Researcher: The target is the DNA/RNA-binding protein Alba from Thermoprotei, and the binder is a nanobody, the first incumbent. Both are numbered sequentially along the chains shown.
Target sequence: MSMEESRITIGNKPILDYIVSIAILFNQGVKRIVIRGKGDNISKAVAVYNAIKERMGDAVKLSDVRIGSENRKGKLTSFIEIVIERIM
Starting nanobody: QVQLVESGGGLVQAGGSLRLSCGASGTTFTINRMGWYRQASGKQRELVASITDDGFTVYADSVKGRFTISRDNAKNTVYLQMNSLKPEDTAVYYCKAVRRTRSREYDYWGQGTQVTVSS

Predicted starting complex, target first:
């Protein structure tokens, strides 16, 4: 598993659990994290990003935002991917 | 008006230790995030460490394991314990405080304190 990038898919856990997971990954040396939210979890993915940016400030950079839809078993589901990078 | 005053800088030999302090005055509100930046001569200012009021910490890779940030929320004071100092740590160290309201963030900076690490 590359230490340069990791992916976190937003589900039913509290936002704080995702914040802790992101912090652990950065402390382990991961440089890029993709925060992924689908359907009803798109707004939650943004909230996780906002909470990380509030805590890390200049230590984290928003490097990309990807939006789209994917077709799974005939159901079209919207998604967001928020790409953050650790600065320092 | 929030004012930040740094102290604890000075001249120290490589391998030595210093402890920086920064107190925030002019407010009774807890400061949401406090931290330390440094600027070596001819270089860009860089984040060294930061800490939120609930204890979330960030460290630059270059100082991990050697520096420890802490704060006293009752005093609105942030500390940086700097151990195993290297000549590369020589810089002016600036305290930063971030206060957040419902609608905006306010950044406050101290005047800086010089840290010089001799070989």
């Amino acid at each position: 598993m590359s230490m340069e990038e990791s992916r976190i898919t937003i589900g039913n856990k509290p936002i704080l659990d995702y914040i802790v997971s992101i912090a652990i990954l950065f402390n382990q040396g991961v440089k890029r994290i993709v925060i992924r939210g689908k359907g009803d979890n798109i707004s939650k993915a943004v909230a996780v990003y906002n909470a990380i940016k509030e805590r890390m400030g200049d230590a984290v950079k928003l490097s990309d935002v990807r939006i789209g839809s994917e077709n799974r078993k005939g159901k079209l589901t919207s998604f967001i991917e928020i790409v953050i990078e650790r600065i320092m | 008006q929030v004012q930040l005053v740094e102290s604890g800088g000075g001249l120290v030999q490589a391998g030595g230790s210093l402890r920086l302090s920064c107190g925030a005055s002019g407010t009774t509100f807890t400061i949401n995030r406090m931290g330390w930046y440094r600027q070596a001569s001819g270089k860009q200012r860089e984040l060294v460490a930061s800490i939120t009021d609930d204890g979330f910490t960030v460290y630059a890779d270059s100082v991990k394991g050697r520096f420890t940030i802490s704060r006293d929320n009752a005093k609105n004071t942030v500390y940086l314990q700097m151990n195993s100092l290297k000549p590369e740590d020589t810089a002016v160290y600036y305290c930063k405080a971030v206060r957040r309201t419902r609608s905006r963030e306010y950044d406050y900076w101290g005047q800086g304190t010089q840290v010089t690490v001799s070989s």

Modeller: The structures are computed, and whether a substitution helps or hurts binding is likewise judged by calculation, from how a structure prediction model rates the interface; nothing here is measured.

Researcher: Start with Phe56→Glu/Tyr59→Glu/Arg100→Lys. What do the old residues touch?

Modeller: In the nanobody, Phe56 packs against target Ala23, Arg55 and Met56. Tyr59 makes a hydrogen bond to target Arg86 through its backbone, and Arg100 packs on and forms a salt bridge with target Glu54. The triple mutant is predicted to be strongly harmful. The model finds no reliable pose, so new contacts can't be read. Swapping a greasy aromatic for a charged side chain at 56 is a likely problem, but the three substitutions aren't separated.

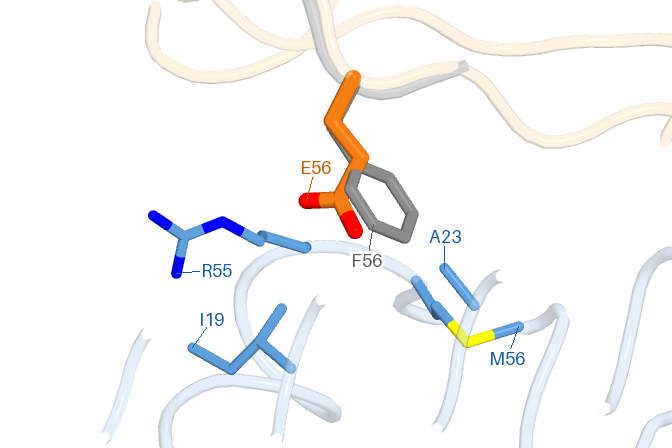
Binder Phe56→Glu laid onto the earlier design's pose, with the old side chain in gray, the new one in orange and target residues including Ala23, Arg55 and Met56 in blue. In every panel, a dashed line is a polar contact in that particular model; the description keeps to bonds found in a majority of the models.

Researcher: Next is Ser50→Thr alone. Does Ser50 do anything at the interface?

Modeller: It has no steady contact with the target. Even so, this mutant is predicted to bind worse than the incumbent. Thr50 only grazes target Arg55, and the contacts don't explain the loss.

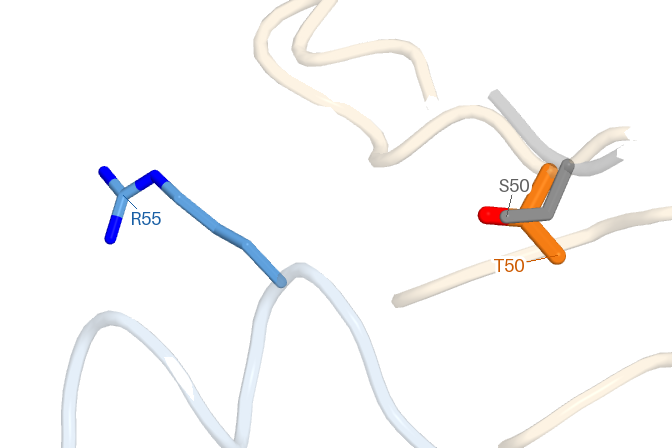
Binder Ser50→Thr, shown with target Arg55.

Researcher: What about Arg33→Ser/Asp54→Leu/Phe56→Leu?

Modeller: Arg33's side chain hydrogen-bonds to the backbone of target Glu54, Asp54 forms a salt bridge with target Arg55, and Phe56 packs as before. Predicted binding is greatly reduced, again without a trustworthy pose. Leucine has no charge to pair with Arg55, which may contribute, but the trio can't be untangled.

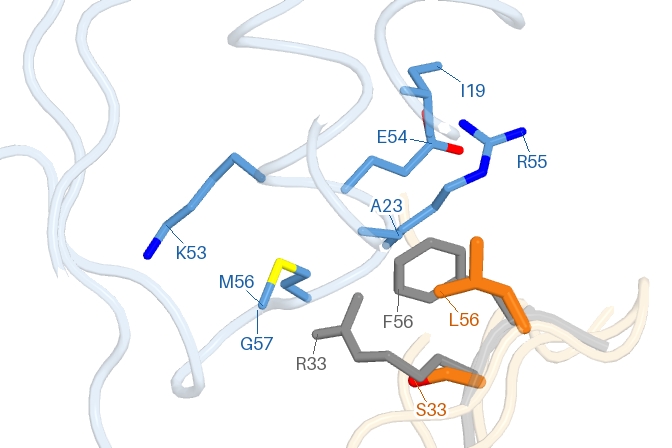
Binder Arg33→Ser and Phe56→Leu laid onto the earlier design's pose, with target residues including Glu54, Arg55 and Met56.

Researcher: Then Arg33→Leu/Phe56→Tyr, which keeps an aromatic ring at 56.

Modeller: The old contacts are the same: Arg33 with the Glu54 backbone, Phe56 with Ala23, Arg55 and Met56 of the target. This double mutant is computed to be highly unfavorable, and its pose is too uncertain to read. Leucine can't replace arginine's hydrogen bond, a plausible cause, though the tyrosine may also matter.

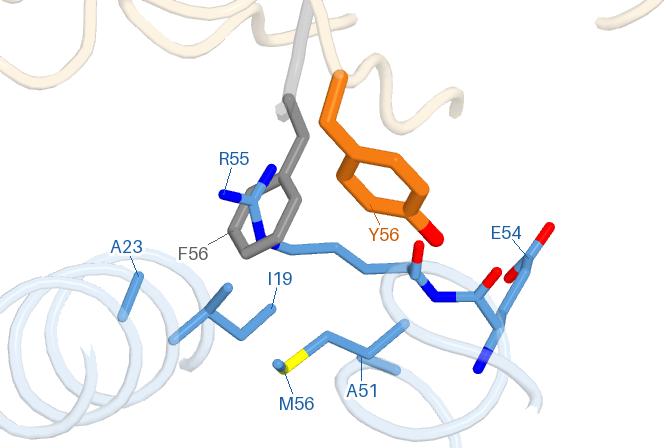
Binder Phe56→Tyr, with target residues including Ala23, Arg55 and Met56.

Researcher: And Arg33→Gln/Phe56→Gln, with polar side chains at both positions?

Modeller: The same two sets of contacts are at stake. The mutant is predicted to destabilize the complex severely, and no dependable pose emerges. Glutamine lacks both arginine's charge and phenylalanine's greasy ring, so either loss could be responsible.

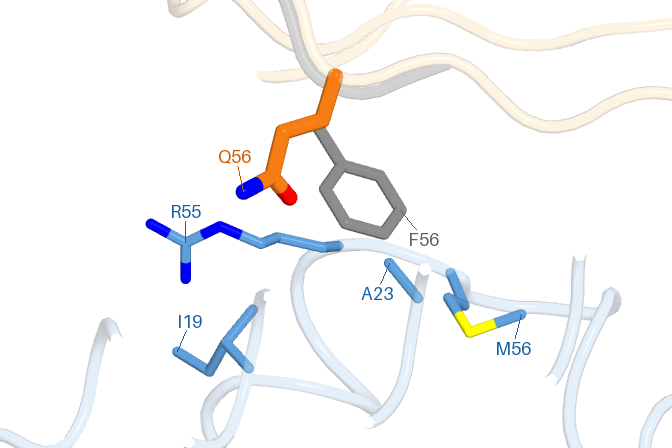
Binder Phe56→Gln laid onto the earlier design's pose, with target residues including Ala23, Arg55 and Met56.

Researcher: Now Asn32→Ile/Val58→Phe, still on the starting design.

Modeller: Asn32 has no steady target contact, while Val58 packs on target Met56 and Ala59. This pair is predicted to bind better, and the double mutant becomes the incumbent. Phe58 now packs on target Ala23, Arg55, Met56 and Met88, and Ile32 lightly meets Glu54. Nearby, Phe56 gains Leu16 and Val20 but loses Met56, and the backbone of binder Thr57 gains a hydrogen bond to target Asn27. The larger, aromatic Phe58 probably helps by covering more greasy surface, though Ile32 arrives with it.

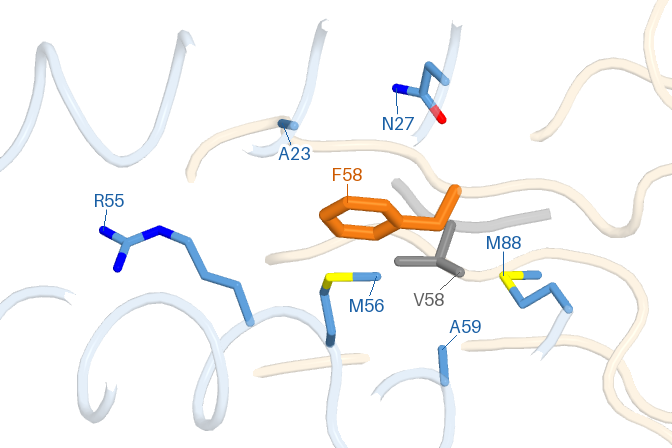
Binder Val58→Phe, with target residues including Ala23, Met56, Ala59 and Met88.

Researcher: On that incumbent, try Ile31→Phe/Ser50→Thr/Arg100→Lys.

Modeller: Neither Ile31 nor Ser50 holds a steady target contact; Arg100 packs on and salt-bridges target Glu54. The triple mutant is computed to be favorable and is carried forward. Lys100 keeps the salt bridge, Phe31 and Thr50 still touch nothing steadily, and binder Arg33 gains packing on target Arg55. The contacts don't show which substitution helps. Ser50→Thr, unfavorable alone on the starting design, is now part of a favorable set.

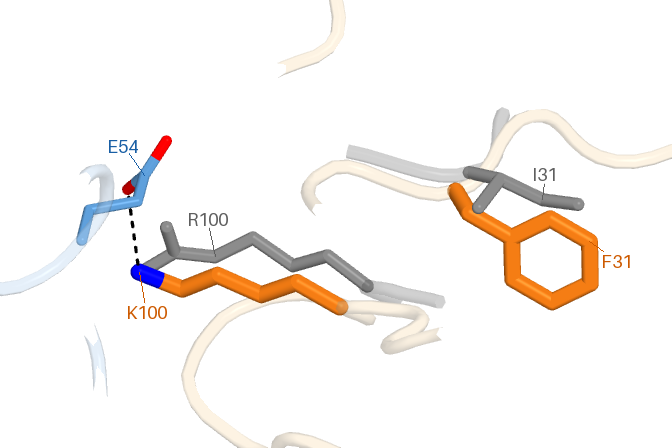
Binder Ile31→Phe and Arg100→Lys, with target Glu54.

Researcher: So lysine now sits at 100. What of Thr57→Ile/Phe58→Leu/Lys100→Arg?

Modeller: Thr57 uses its backbone to hydrogen-bond target Asn27, Phe58 packs on Ala23, Met56 and Met88, and Lys100 pairs with Glu54. Predicted binding falls sharply. Ile57 keeps the backbone bond, and Arg100 keeps the salt bridge and adds packing on Glu54. Leu58, however, shifts to target Phe26 and Arg86. Losing the aromatic ring at 58 is the likeliest cause, but this mutant doesn't isolate it.

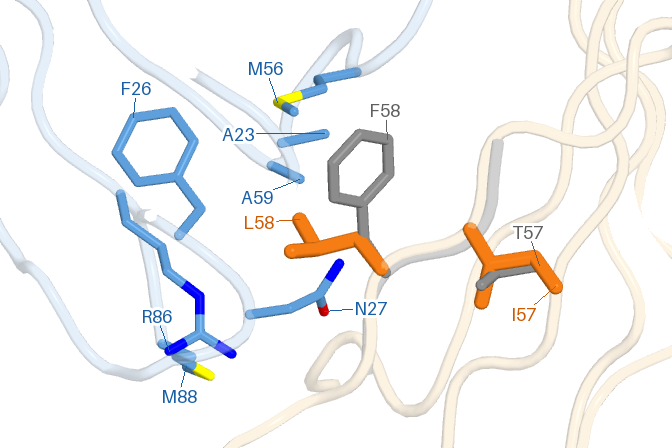
Binder Thr57→Ile and Phe58→Leu, with target residues including Ala23, Phe26, Met56 and Arg86.

Researcher: A smaller change: Thr52→Ser. What does Thr52 touch?

Modeller: It packs on target Arg55. The substitution is predicted to be helpful, and this mutant becomes the incumbent. Ser52 still packs on Arg55, yet contacts are lost elsewhere: Arg33 with Arg55, Phe58 with Met88, and binder Asp61's salt bridge with target Lys31. The listed contacts therefore don't explain the gain.

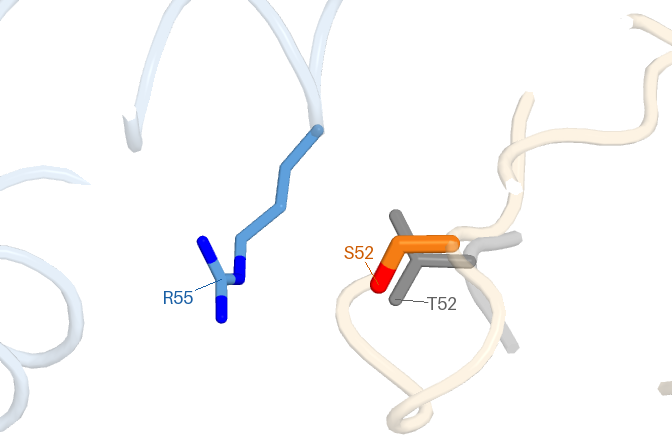
Binder Thr52→Ser, with target Arg55.

Researcher: With Ser52 in place, does Phe58→Leu alone behave differently?

Modeller: Phe58 now packs on target Ala23 and Met56. The single mutant is predicted to bind worse. Leu58 keeps Met56, loses Ala23 and picks up Phe26, Arg86 and Met88. Arg33 regains Arg55 and Asp61 regains Lys31, while Ile32 loses Glu54 and Leu47 loses Asp58. More partners for residue 58 don't bring a better prediction; the missing aromatic ring is a reasonable explanation.

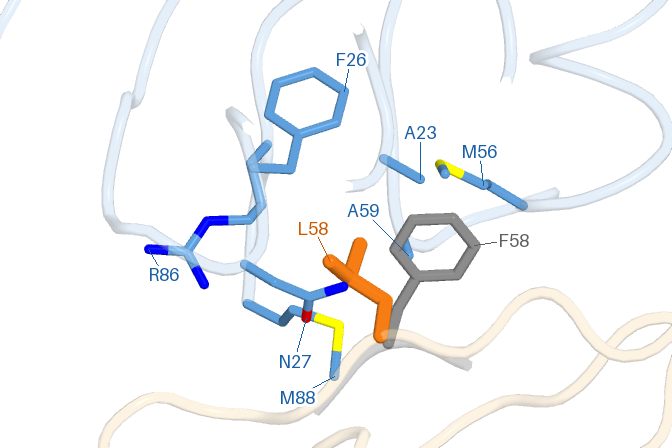
Binder Phe58→Leu alone, with target residues including Ala23, Phe26, Met56 and Met88.

Researcher: Arg33 has only been changed in company so far. What does Arg33→Pro do by itself?

Modeller: Arg33's side chain hydrogen-bonds to the Glu54 backbone, and the residue packs on target Met56 and Gly57. Predicted binding is reduced. Pro33 makes only slight contact with Glu54 and Arg55, and binder Lys100 loses its salt bridge with Glu54, although Tyr37 gains packing on target Asp58. Proline's side chain can't form a hydrogen bond, which probably accounts for part of the loss.

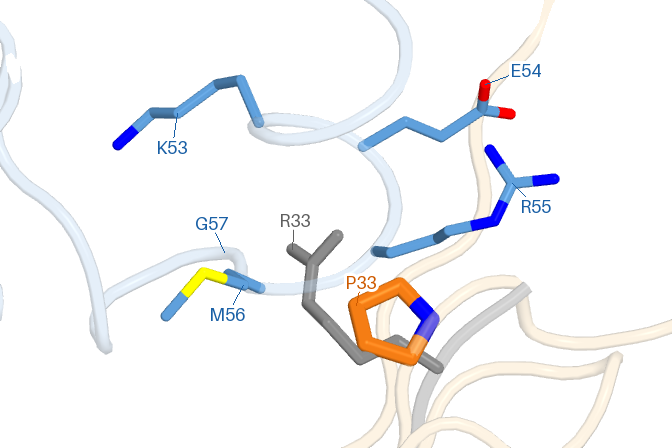
Binder Arg33→Pro, with target residues including Glu54, Arg55, Met56 and Gly57.

Researcher: Now Ser52→Val/Phe58→Leu.

Modeller: Ser52 packs on target Arg55, and Phe58 on Ala23 and Met56. The double mutant is computed to be strongly unfavorable, a larger drop than Phe58→Leu gives alone. Val52 keeps Arg55, while Leu58 moves to Phe26, Asn27, Arg86 and Met88. The comparison suggests that Val52 adds harm, at least beside Leu58, though its unchanged contact doesn't say why.

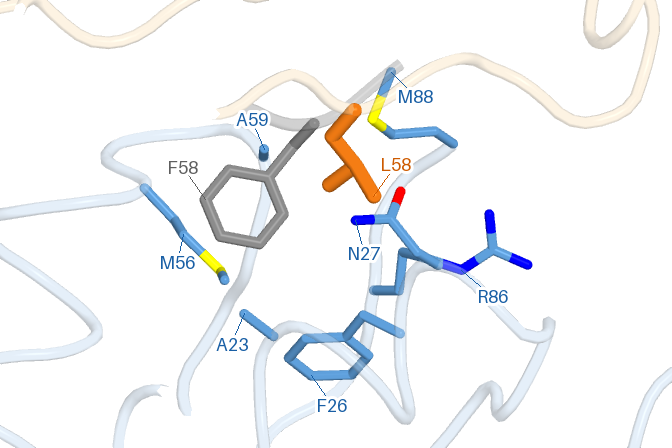
Binder Phe58→Leu in the mutant that also carries Ser52→Val, with target residues including Phe26, Asn27, Arg86 and Met88.

Researcher: And Arg33→Gln/Ser52→Val/Lys100→Val?

Modeller: The old residues bring Arg33's bond to the Glu54 backbone and packing on Met56 and Gly57, Ser52's packing on Arg55, and Lys100's salt bridge with Glu54. The triple mutant is predicted to be very harmful, with no pose firm enough to interpret. Two positive charges near Glu54 disappear, a likely contributor, but the shares can't be assigned.

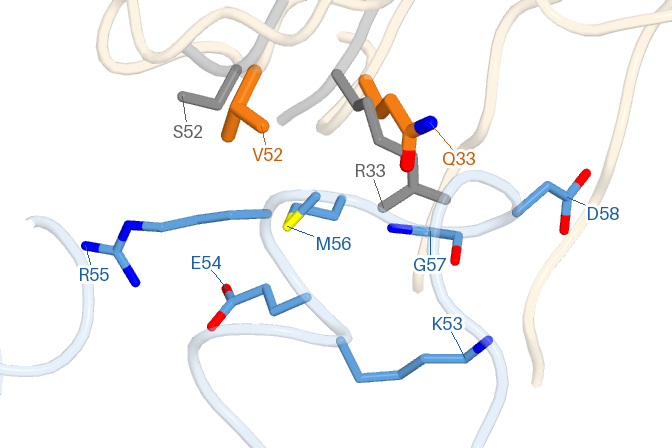
Binder Arg33→Gln and Ser52→Val, with target residues including Glu54, Arg55, Met56 and Gly57.

Researcher: What if position 58 goes back to valine, as Phe58→Val alone?

Modeller: Phe58's packing on Ala23 and Met56 is what changes. The substitution is predicted to destabilize the complex strongly. Val58 packs on Met56 and Ala59. Arg33 gains Arg55 and Asp61 gains Lys31, but Ile32 loses Glu54, Leu47 loses Asp58, Thr57 loses its backbone bond to Asn27, and binder Lys64 sits near the like-charged target Arg86. Valine is smaller and not aromatic, so it probably fills this greasy site poorly.

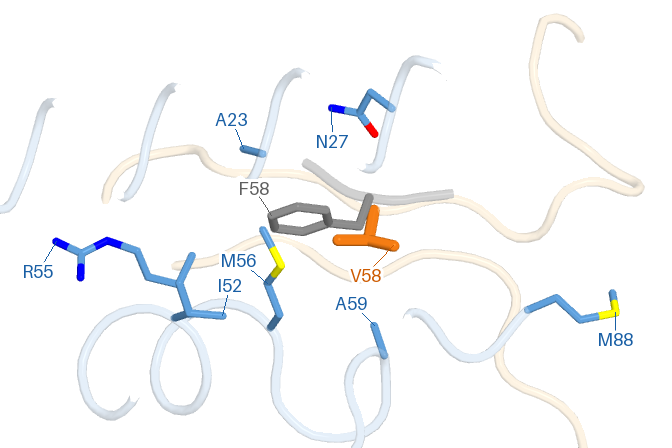
Binder Phe58→Val alone, with target residues including Ala23, Asn27, Met56 and Ala59.

Researcher: Does adding a second change alter that, as in Phe58→Val/Arg99→His?

Modeller: Phe58 has the same contacts, and Arg99 has no steady one. This mutant is also predicted to bind far worse than the incumbent. Val58 reaches Met56, Ala59 and Met88, His99 touches nothing steadily, and Arg33 gains packing on Glu54 and Arg55. Val58's smaller side chain is the probable culprit, given the single mutant; His99 offers no visible compensation.

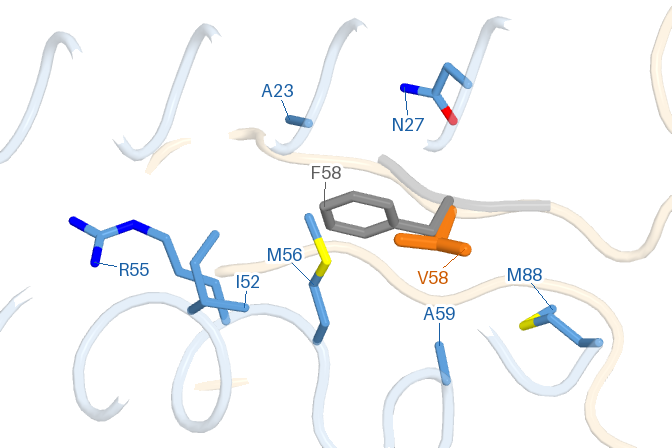
Binder Phe58→Val in the mutant that also carries Arg99→His, with target residues including Met56, Ala59 and Met88.

Researcher: Next, Ile32→Gly/Arg33→Leu.

Modeller: Ile32 packs on target Glu54, beside Arg33 with its bond to the Glu54 backbone and its packing on Met56 and Gly57. Predicted binding is heavily reduced. Gly32 has no steady contact, and Leu33 only skims Glu54, Arg55, Met56 and Gly57. Leucine can't supply the lost hydrogen bond, a likely factor, although Gly32 may share the blame.

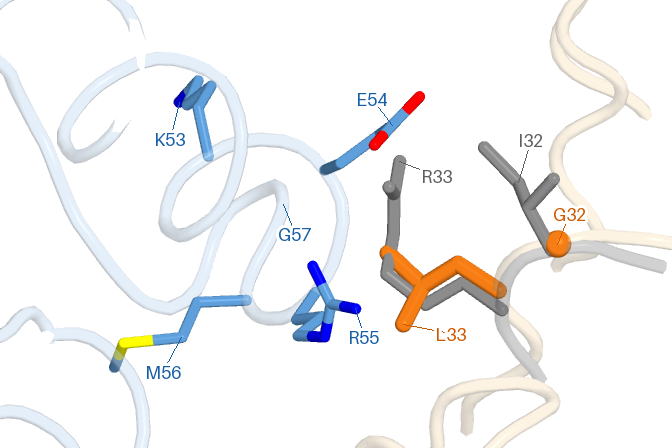
Binder Ile32→Gly and Arg33→Leu, with target residues including Glu54, Arg55, Met56 and Gly57.

Researcher: How about Ser52→Val/Phe58→Val/Lys100→Arg?

Modeller: This changes Ser52's packing on Arg55, Phe58's on Ala23 and Met56, and Lys100's salt bridge with Glu54. It is computed to be highly unfavorable, and the pose is too unsure to read. Phe58→Val is already strongly harmful alone, so the smaller side chain there is a likely cause; the other two remain unresolved.

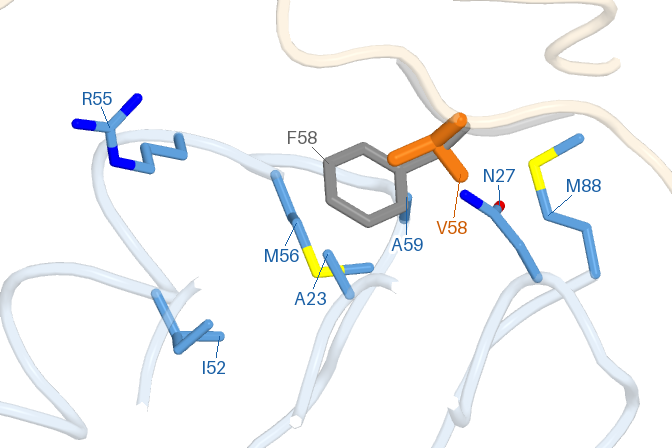
Binder Phe58→Val in the mutant that also carries Ser52→Val and Lys100→Arg, with target residues including Ala23, Met56 and Ala59.

Researcher: Ser52 packs on a positive residue, target Arg55. What does Ser52→Asp do?

Modeller: The mutant is predicted to be strongly harmful, even though Asp52 keeps the packing and adds a salt bridge with Arg55. Arg33 also gains Arg55, and Asp61 gains Lys31; Ile32 loses Glu54, and Phe56 loses target Ile19. Binder Asp54 already pairs with Arg55, so a second acid may bring more repulsion than benefit, but the contacts alone don't settle it.

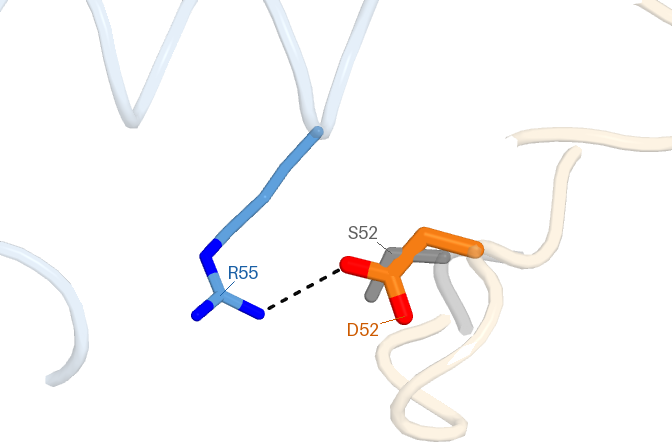
Binder Ser52→Asp, with target Arg55.

Researcher: And Ile32→Asn/Lys100→Arg, which restores two starting residues?

Modeller: Ile32 packs on Glu54, and Lys100 salt-bridges it. Predicted binding is essentially unchanged, so the incumbent stays. Asn32 only brushes Glu54, while Arg100 packs on it and keeps the salt bridge. Asp61 gains Lys31, but binder Glu105 comes close to the like-charged Glu54. Keeping a positive charge at 100 plausibly explains the near tie.

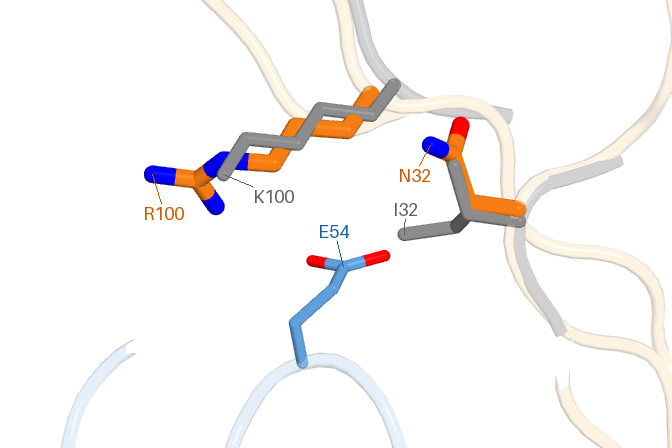
Binder Ile32→Asn and Lys100→Arg, with target Glu54.

Researcher: Which design is best overall?

Modeller: The Thr52→Ser mutant, which also carries Ile31→Phe, Asn32→Ile, Ser50→Thr, Val58→Phe and Arg100→Lys. It is predicted to bind far better than the starting design, with a confident modelled interface.
Final nanobody: QVQLVESGGGLVQAGGSLRLSCGASGTTFTFIRMGWYRQASGKQRELVATISDDGFTFYADSVKGRFTISRDNAKNTVYLQMNSLKPEDTAVYYCKAVRKTRSREYDYWGQGTQVTVSS

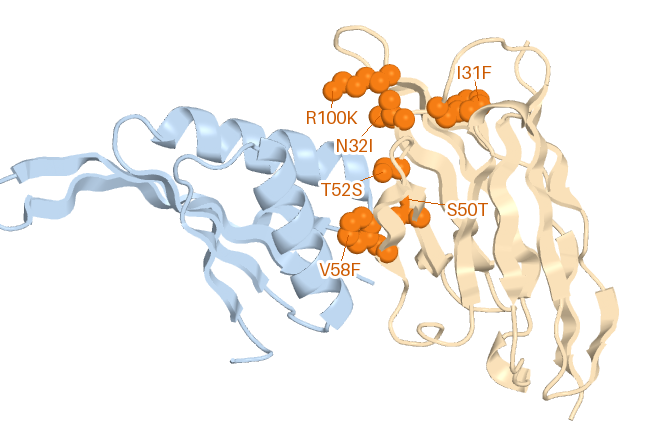
The whole final complex, with the target in pale blue, the binder in pale orange and the side chains that differ from the start as orange spheres.

Researcher: So what does this target want from a binder?

Modeller: The predictions favor a large aromatic at 58, against target Ala23 and Met56. Phenylalanine is the choice there: leucine and valine are each unfavorable alone. They also favor keeping Phe56 in its greasy patch of Leu16, Ile19, Val20 and Ala23, beside Arg55. Glutamate, leucine, tyrosine and glutamine all fail there, but always alongside other substitutions.

Around Glu54, they favor Arg33, which bonds to its backbone, and a positive charge at 100. Proline at 33 is harmful alone; serine, leucine and glutamine fail only in combinations. Lysine and arginine both keep the salt bridge at 100, while valine appears only in a failed triple.

Near Arg55, small Ser52 is preferred to threonine, and aspartate is best avoided despite its extra salt bridge. Valine at 52 is suspect, though never tested alone. Asp54 already supplies the acid for Arg55; its replacement by leucine fails only within a triple.

Lys96 pairs with target Asp58, Asp61 with Arg86, and Leu47 packs on Asp58, Ala59 and Met88. These are sensible to keep, but untested. The separate roles of 31, 32 and 50 stay open. Above all, a longer contact list is no guarantee of better predicted binding: Leu58 and Asp52 both gain partners and still lose.